# Tuning an antibody Fv against an acyl carrier protein

The target is the acyl carrier protein from Psychroflexus.

Target sequence: MKDKLIEEFKDILELEDETIEAESNFRDYDDWDSIAALSVMAYLDSEFNFSIKAEDFKQINTINQLVALMNKNA

Starting Fv, with heavy (HC) and light (LC) chains each numbered sequentially: VH: QVQLVESGGGVVQPGRSLRLSCAASGFTDSVNIDHWVRQTTGKGLEWVAIILGNPTPLYYADSVKGRLTISRDNSKNTLYLQMNSLRVEDTALYYCARSEELGGRRRPGEVIWGQGTMVTVSS VL: DIQMTQSPSTLSASVGDRVTITCRASQSVKGSLAWYQQKPGKAPNLLIYKASTLQSGVPSRFSGSGSGTEFTLTISSLQPDDFATYYCQQQYDGVTFGQGTRVEIK

Backbone model:
Amino acid sequence: MKDKLIEEFKDILELEDETIEAESNFRDYDDWDSIAALSVMAYLDSEFNFSIKAEDFKQINTINQLVALMNKNA
Amino acid sequence: QVQLVESGGGVVQPGRSLRLSCAASGFTDSVNIDHWVRQTTGKGLEWVAIILGNPTPLYYADSVKGRLTISRDNSKNTLYLQMNSLRVEDTALYYCARSEELGGRRRPGEVIWGQGTMVTVSS
Amino acid sequence: DIQMTQSPSTLSASVGDRVTITCRASQSVKGSLAWYQQKPGKAPNLLIYKASTLQSGVPSRFSGSGSGTEFTLTISSLQPDDFATYYCQQQYDGVTFGQGTRVEIK
């Protein structure tokens, strides 16, 4: 769940020697773009069977917010 | 040795359908991001659709939503673009392209392109 | 949608010239900008990604700079192989291309 998301965000954001904090705004990272966003949404569907609409994902800025949304809908 | 080959282009009337294929060879796994990109006559490149290797469609350009559908058959290593309700403005050279996901990462700079297949929509 | 505008549309230059092509976005794309080269009858070829990172195998005479809304592709000393059309492309929000800049021999 949270640890898996952190690892996936690290891979998408190409963070080899650093990690991403769950409270950091992932949209502020240099490698964040529309392809990164779509890759995250696909990962949620495939790994956690969680479907999110693109419009709703635009409201999410941190991994903690994403985990909270996923837990609320579990 | 990595290669993408498009096929299925041709001349069709408006309102008709056409299916483009893109055969991939030399790739070692299904963890890839595949793309259709089109180039209209005289200029303009447009990114049409994007699909993951598992195979989840991720993106459609607004100009093609509801009419064009990207899909992938991993058992055949083949990417498809189903084109319905074709319009004159869909006339373009259609490229398939593939970017390799390394450990779950996407790198735009490692995109492999096909040579393109021409679609002409005219009455 | 983010519109990408290149200038100039056409550029005439001689071998050895320094060539500069500008790309302007209708809103910030941060650093999510790529440059492509395309020759007639060929697929586009990636030169630069993330605004300034040179793609492997691309000659060092190519460079990119900029962030936000304004970006520049520079060819420090134009070679015969560089006569082509160049496109900028953003992928910050959606994926859109500039209209292209044709570099012609003078």

All structures and binding outcomes here are computed predictions, not measurements.

## 1. HC L52H

How would HC L52H change the starting design's interaction with the target?

Result: It is predicted to strengthen it greatly. In CDR-H2, Leu52 rests against target Ala42, while histidine also reaches Leu38 on the same helix. HC Ile33 now meets target Ile35, and HC Pro57 meets target Met41 and Ala42, although HC Leu58 lets go of target Leu38. The flat ring may seat the loop better along this hydrophobic surface. This variant becomes the current lead.

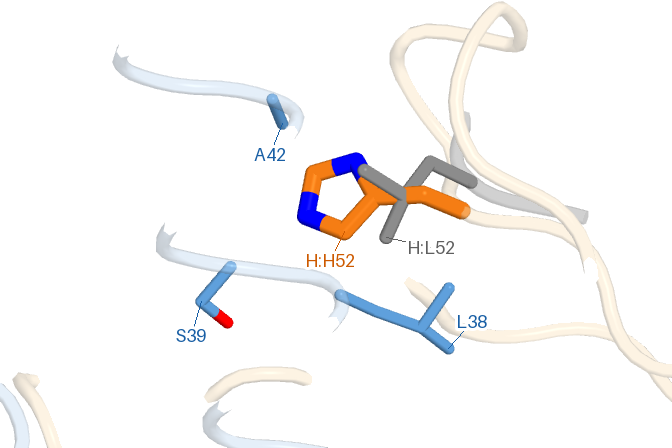
HC L52H near target Leu38, Ser39 and Ala42 (blue), with the old side chain (gray) overlaid on the pose of the new one (orange). In every panel, a dashed line is a polar contact in that particular model; a bond that most other predictions lack is treated as absent in the text.

## 2. LC G94S

Is binding increased, decreased or unchanged by LC G94S?

Result: Decreased, in the prediction. Either residue at this CDR-L3 position hydrogen-bonds through its backbone to target Ser34. The losses lie elsewhere: HC Ile33, His52 and Pro57 part from target Ile35, Leu38 and Met41, respectively. Glycine may permit a loop shape that lets both chains settle together.

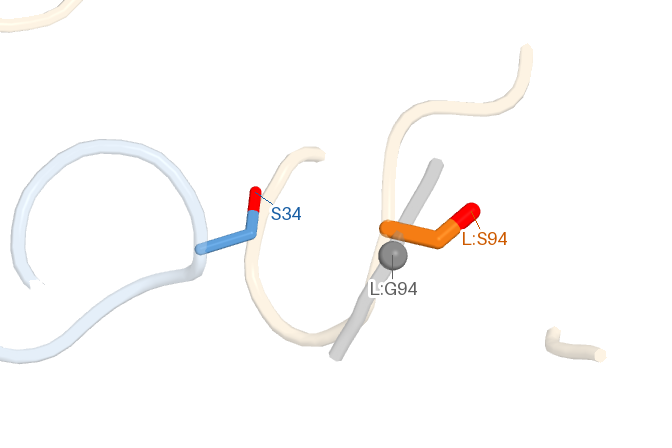
LC G94S beside target Ser34.

## 3. HC E101D

Is HC E101D likely to hurt the interaction?

Result: Yes, it is predicted to hurt badly. Glu101 in CDR-H3 hydrogen-bonds to target Ser39. Aspartate keeps the charge but is one carbon shorter and finds no stable partner, which suggests that reach matters. The same HC packing lost in variant 2 disappears too, and a new salt bridge from HC Arg106 to target Asp33 does not compensate.

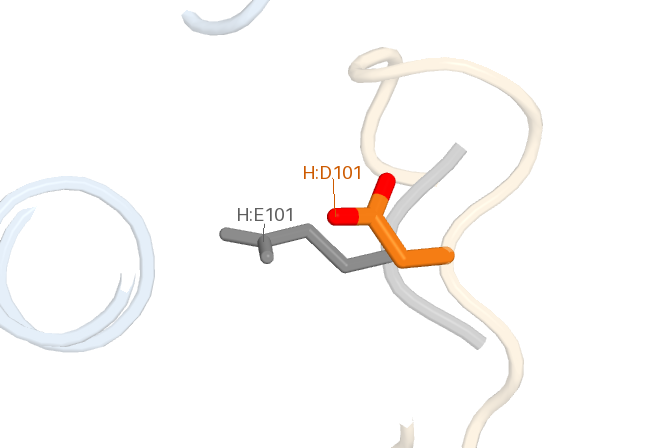
HC E101D, with the old binder overlaid on the new pose and no target residue near enough to draw.

## 4. HC T56A, HC P57L and LC S32D

With these mutations, is binding tightened or loosened?

Result: Greatly loosened, as modelled. HC Ala56 lacks the hydroxyl that lets threonine bond to target Asp45. HC Leu57 keeps proline's contacts with target Met41 and Ala42 but loses Leu38. In CDR-L1, Asp32 puts a negative charge close to target Asp33. Each is a plausible cost, but their shares cannot be separated.

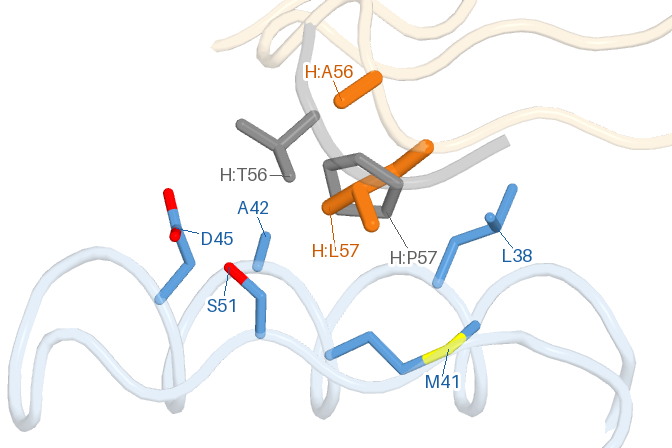
HC P57L and T56A with target Leu38, Met41, Ala42 and Asp45.

## 5. HC I33L and HC G104K

Which binds more tightly, this variant or the current lead?

Result: The current lead is predicted to. Ile33 in CDR-H1 nestles against target Ile35 and Leu38, whereas leucine only grazes Ile35. Lys104 in CDR-H3 replaces glycine's faint contacts with a backbone hydrogen bond to target Asp11. The pose shifts, and HC Ile50 and His52 leave target Leu38. Isoleucine's branching may fit this patch better, though either mutation could be responsible.

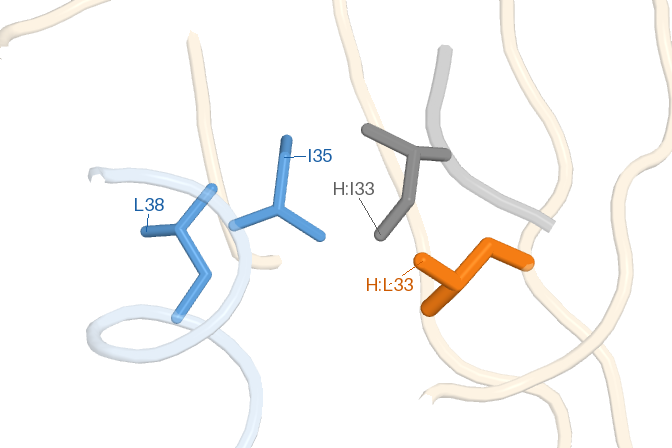
HC I33L beside target Ile35 and Leu38.

## 6. HC I33L, HC G104F and LC S32A

True or false: would these mutations boost affinity?

Result: False; predicted affinity goes down. HC Phe104 lies against target Ile35, but HC Leu33 holds no lasting contact, and CDR-H2 loses packing with target Leu38, Met41 and Ala42. LC Ala32, like serine, only brushes target Asp33. A second setback involving I33L casts suspicion on it, although position 104 changes both times too.

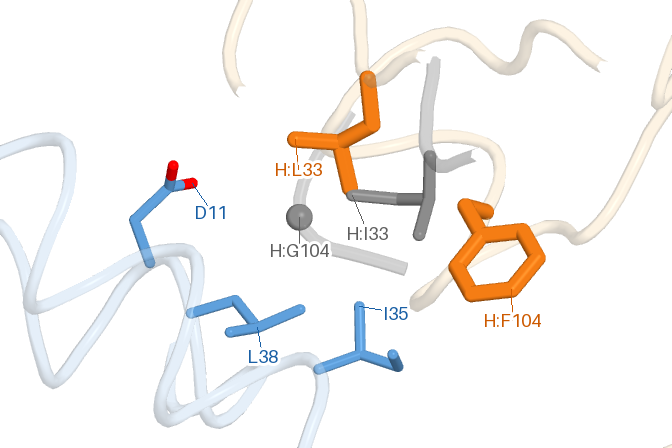
HC I33L and G104F with target Asp11, Ile35 and Leu38.

## 7. LC S32P

How would LC S32P change the interaction?

Result: It is expected to weaken it sharply. LC Ser32 only skims target Trp32 and Asp33, yet with proline the complex cannot be placed reliably, so there are no new contacts to read. Proline restricts the backbone and removes its amide hydrogen, which may distort CDR-L1.

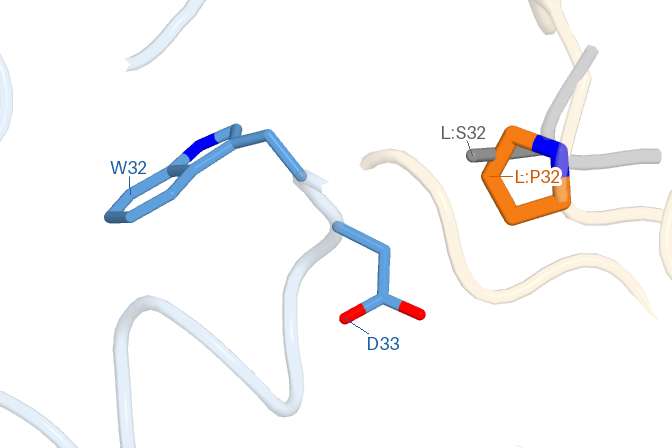
LC S32P near target Trp32 and Asp33.

## 8. LC D93T and LC G94S

Would you class binding with this pair as increased, decreased or unchanged?

Result: Decreased, as computed. Asp93 in CDR-L3 forms a salt bridge with target Lys58, which neutral threonine cannot replace. LC Ser94 keeps the backbone bond to target Ser34, while LC Lys30 loses its salt bridge to target Asp28. Because G94S is unfavorable alone, the cost of D93T remains uncertain.

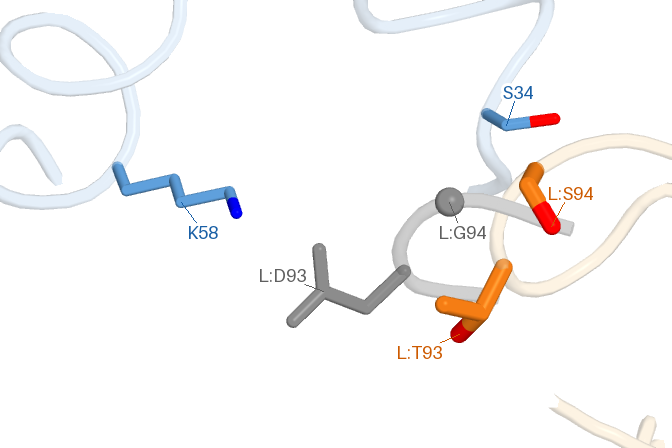
LC D93T and G94S with target Ser34 and Lys58.

## 9. HC N54T, HC P57A and LC Y92H

Is this combination likely to harm the interaction?

Result: No, it is predicted to help. In CDR-H2, Asn54 has no settled partner, while Thr54 fits against target Ala42 and Asp45. HC Ala57 covers target Leu38, Met41 and Ala42 just as proline does. LC His92 trades tyrosine's packing against target Trp32 and bond to the Arg27 backbone for a hydrogen bond to the Trp32 backbone, keeping the main-chain link to target Ser34.

Compact side chains seem to suit the helix, but no single mutation can take the credit. All three are carried into the current lead.

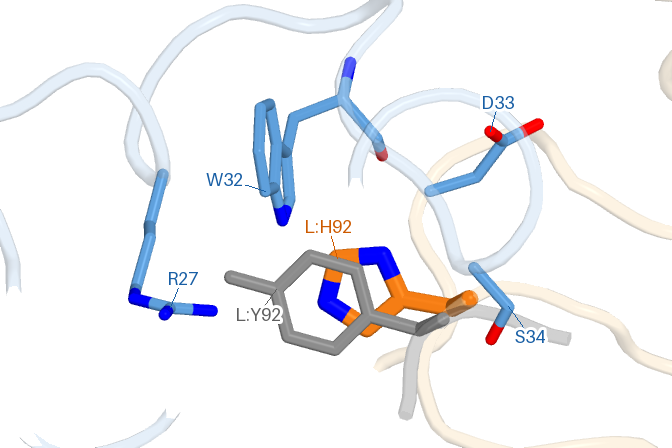
LC Y92H with target Arg27, Trp32, Asp33 and Ser34.

## 10. HC L58T, HC S99E and LC V95F

Do these mutations tighten or loosen binding?

Result: Seemingly neither; predicted binding is about the same. In CDR-L3, Phe95 reaches target Ser34 and Ile35, where valine has no steady contact. HC Glu99, like serine, stays unengaged, and HC Thr58, like leucine, only grazes target Leu38, Met41 and Ala54. Target Lys58 gains a hydrogen bond from HC Tyr59 but also a like-charged neighbor, HC Lys65. Gains and costs may cancel, and the current lead stays.

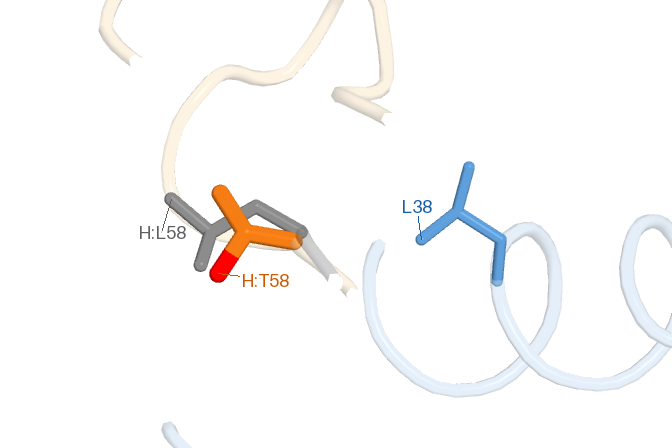
HC L58T beside target Leu38.

## 11. HC A57Y and HC R105V

Set this variant beside the current lead: which binds more tightly?

Result: The current lead, by a wide predicted margin. HC Tyr57 hydrogen-bonds to target Asp45 but gives up alanine's contact with target Leu38. HC Thr54 comes off the helix, and HC Thr56 loses its own bond to Asp45. HC position 105 only brushes target Ile35 with either residue. The bulky tyrosine probably crowds out its neighbors, though removing a positive charge near this acidic target may also matter.

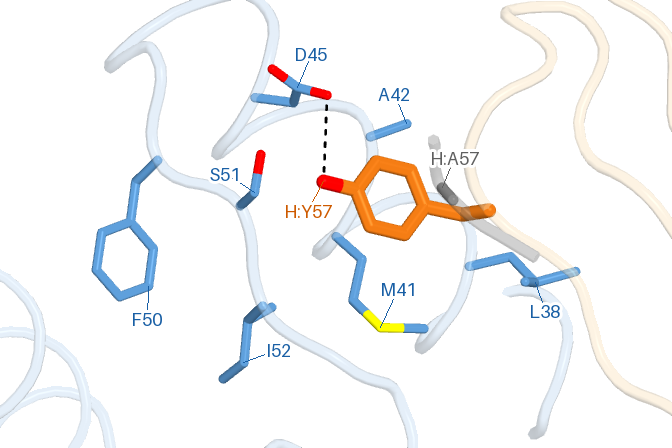
HC A57Y with target Leu38, Met41, Ala42 and Asp45.

## 12. LC Q91R

Is it true or false that LC Q91R would raise affinity?

Result: False; computed affinity stays about level. In CDR-L3, arginine turns glutamine's hydrogen bond to target Asp33 into a salt bridge, keeps the backbone bonds to target Ser34 and adds contact with Ile35. However, HC Glu101 loses its bond to target Ser39, perhaps offsetting the gain. The mutation is not kept.

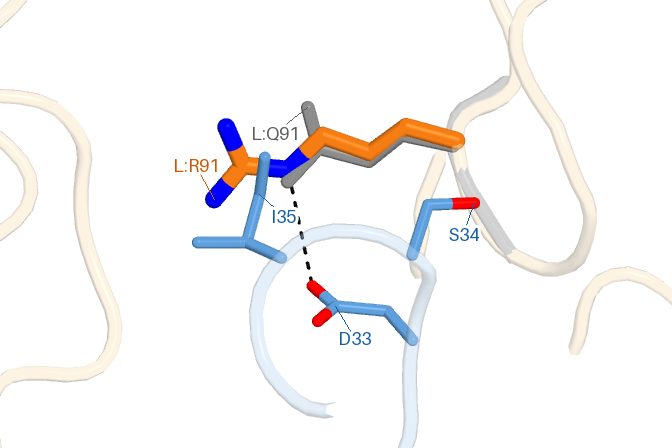
LC Q91R with target Asp33, Ser34 and Ile35.

## 13. LC S32R, LC Q91W and LC D93R

What would these mutations do to the interaction?

Result: They are predicted to weaken it greatly. LC Arg32 reaches beyond serine to form salt bridges with target Asp31 and Asp33, while LC Lys50 loses its bridge to Asp31. LC Trp91 preserves glutamine's hydrogen bonding, but LC Arg93 loses aspartate's backbone bond to target Ser34. These contacts do not readily explain so large a drop.

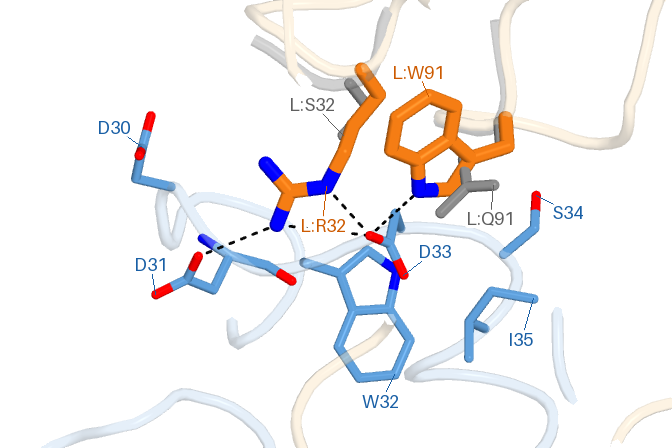
LC Q91W and S32R with target Asp30 through Ile35.

## 14. HC T56S

Does HC T56S leave binding increased, decreased or unchanged?

Result: Essentially unchanged, in the prediction. Serine keeps the hydrogen bond to target Asp45 and loses threonine's packing against it. The hydroxyl therefore looks more useful than the methyl group. The current lead retains threonine.

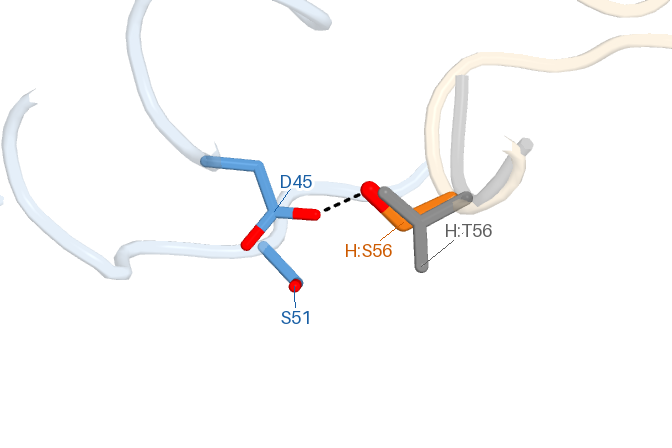
HC T56S with target Asp45 and Ser51.

## 15. HC S99E and LC V95F

Would you expect this pair to hurt the interaction?

Result: No, modelled binding improves, and both mutations join the current lead. LC Phe95 again reaches target Ser34 and Ile35, which valine does not hold, while Glu99 in CDR-H3 only just meets Ile35. HC Arg105 gains a salt bridge with target Glu14, and LC Lys30 settles against target Asp30.

Variant 10 differs only by HC L58T, so that mutation appears to cancel the pair's benefit, although the faint contacts at position 58 do not show why.

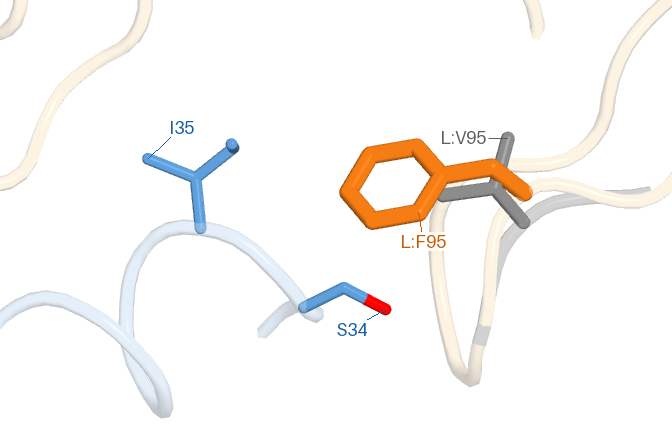
LC V95F beside target Ser34 and Ile35.

## The final design

Variant 15 is the overall best, carrying HC L52H, N54T, P57A and S99E with LC Y92H and V95F. It is predicted to bind far better than the start, with a confidently modelled interface.

Final sequence: VH: QVQLVESGGGVVQPGRSLRLSCAASGFTDSVNIDHWVRQTTGKGLEWVAIIHGTPTALYYADSVKGRLTISRDNSKNTLYLQMNSLRVEDTALYYCAREEELGGRRRPGEVIWGQGTMVTVSS VL: DIQMTQSPSTLSASVGDRVTITCRASQSVKGSLAWYQQKPGKAPNLLIYKASTLQSGVPSRFSGSGSGTEFTLTISSLQPDDFATYYCQQQHDGFTFGQGTRVEIK

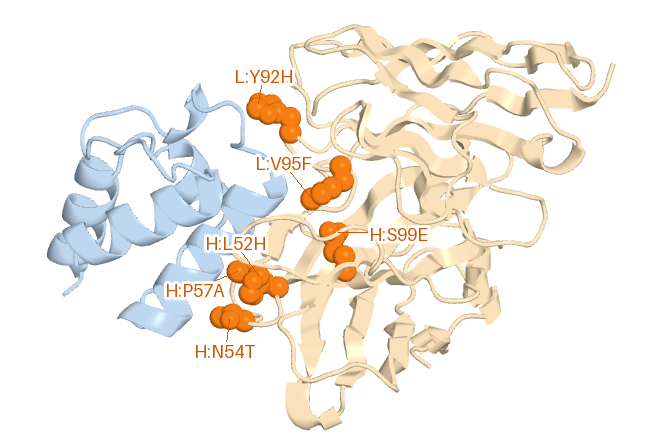
The final complex, with the target pale blue, the binder pale orange and side chains that differ from the start as orange spheres.

## What this target wants

The predictions favor close packing along the target's helical patch of Ile35, Leu38, Met41 and Ala42. HC Ile33, Ile50, His52 and Tyr59 cover it together with LC Phe95 and the compact HC Thr54 and Ala57. Of these, only His52 is shown to help as a lone mutation.

Around that patch, they favor a hydroxyl at HC 56 for target Asp45 and glutamate's full length at HC 101 for target Ser39. The backbone of LC 91 to 94 holds target Ser34, with glycine preferred over serine at 94, and LC Lys30 bonds to the backbone of target Arg27 to Tyr29. Salt bridges join HC Arg105 to target Glu14 and LC Asp93 to target Lys58.

They disfavor proline at LC 32 and, in the combination tested, threonine at HC 58. Less certainly, they argue against bulk at HC 57, leucine at HC 33 and an acidic residue beside target Asp33. New salt bridges to this acidic target do not by themselves ensure better predicted binding, so check what each one displaces.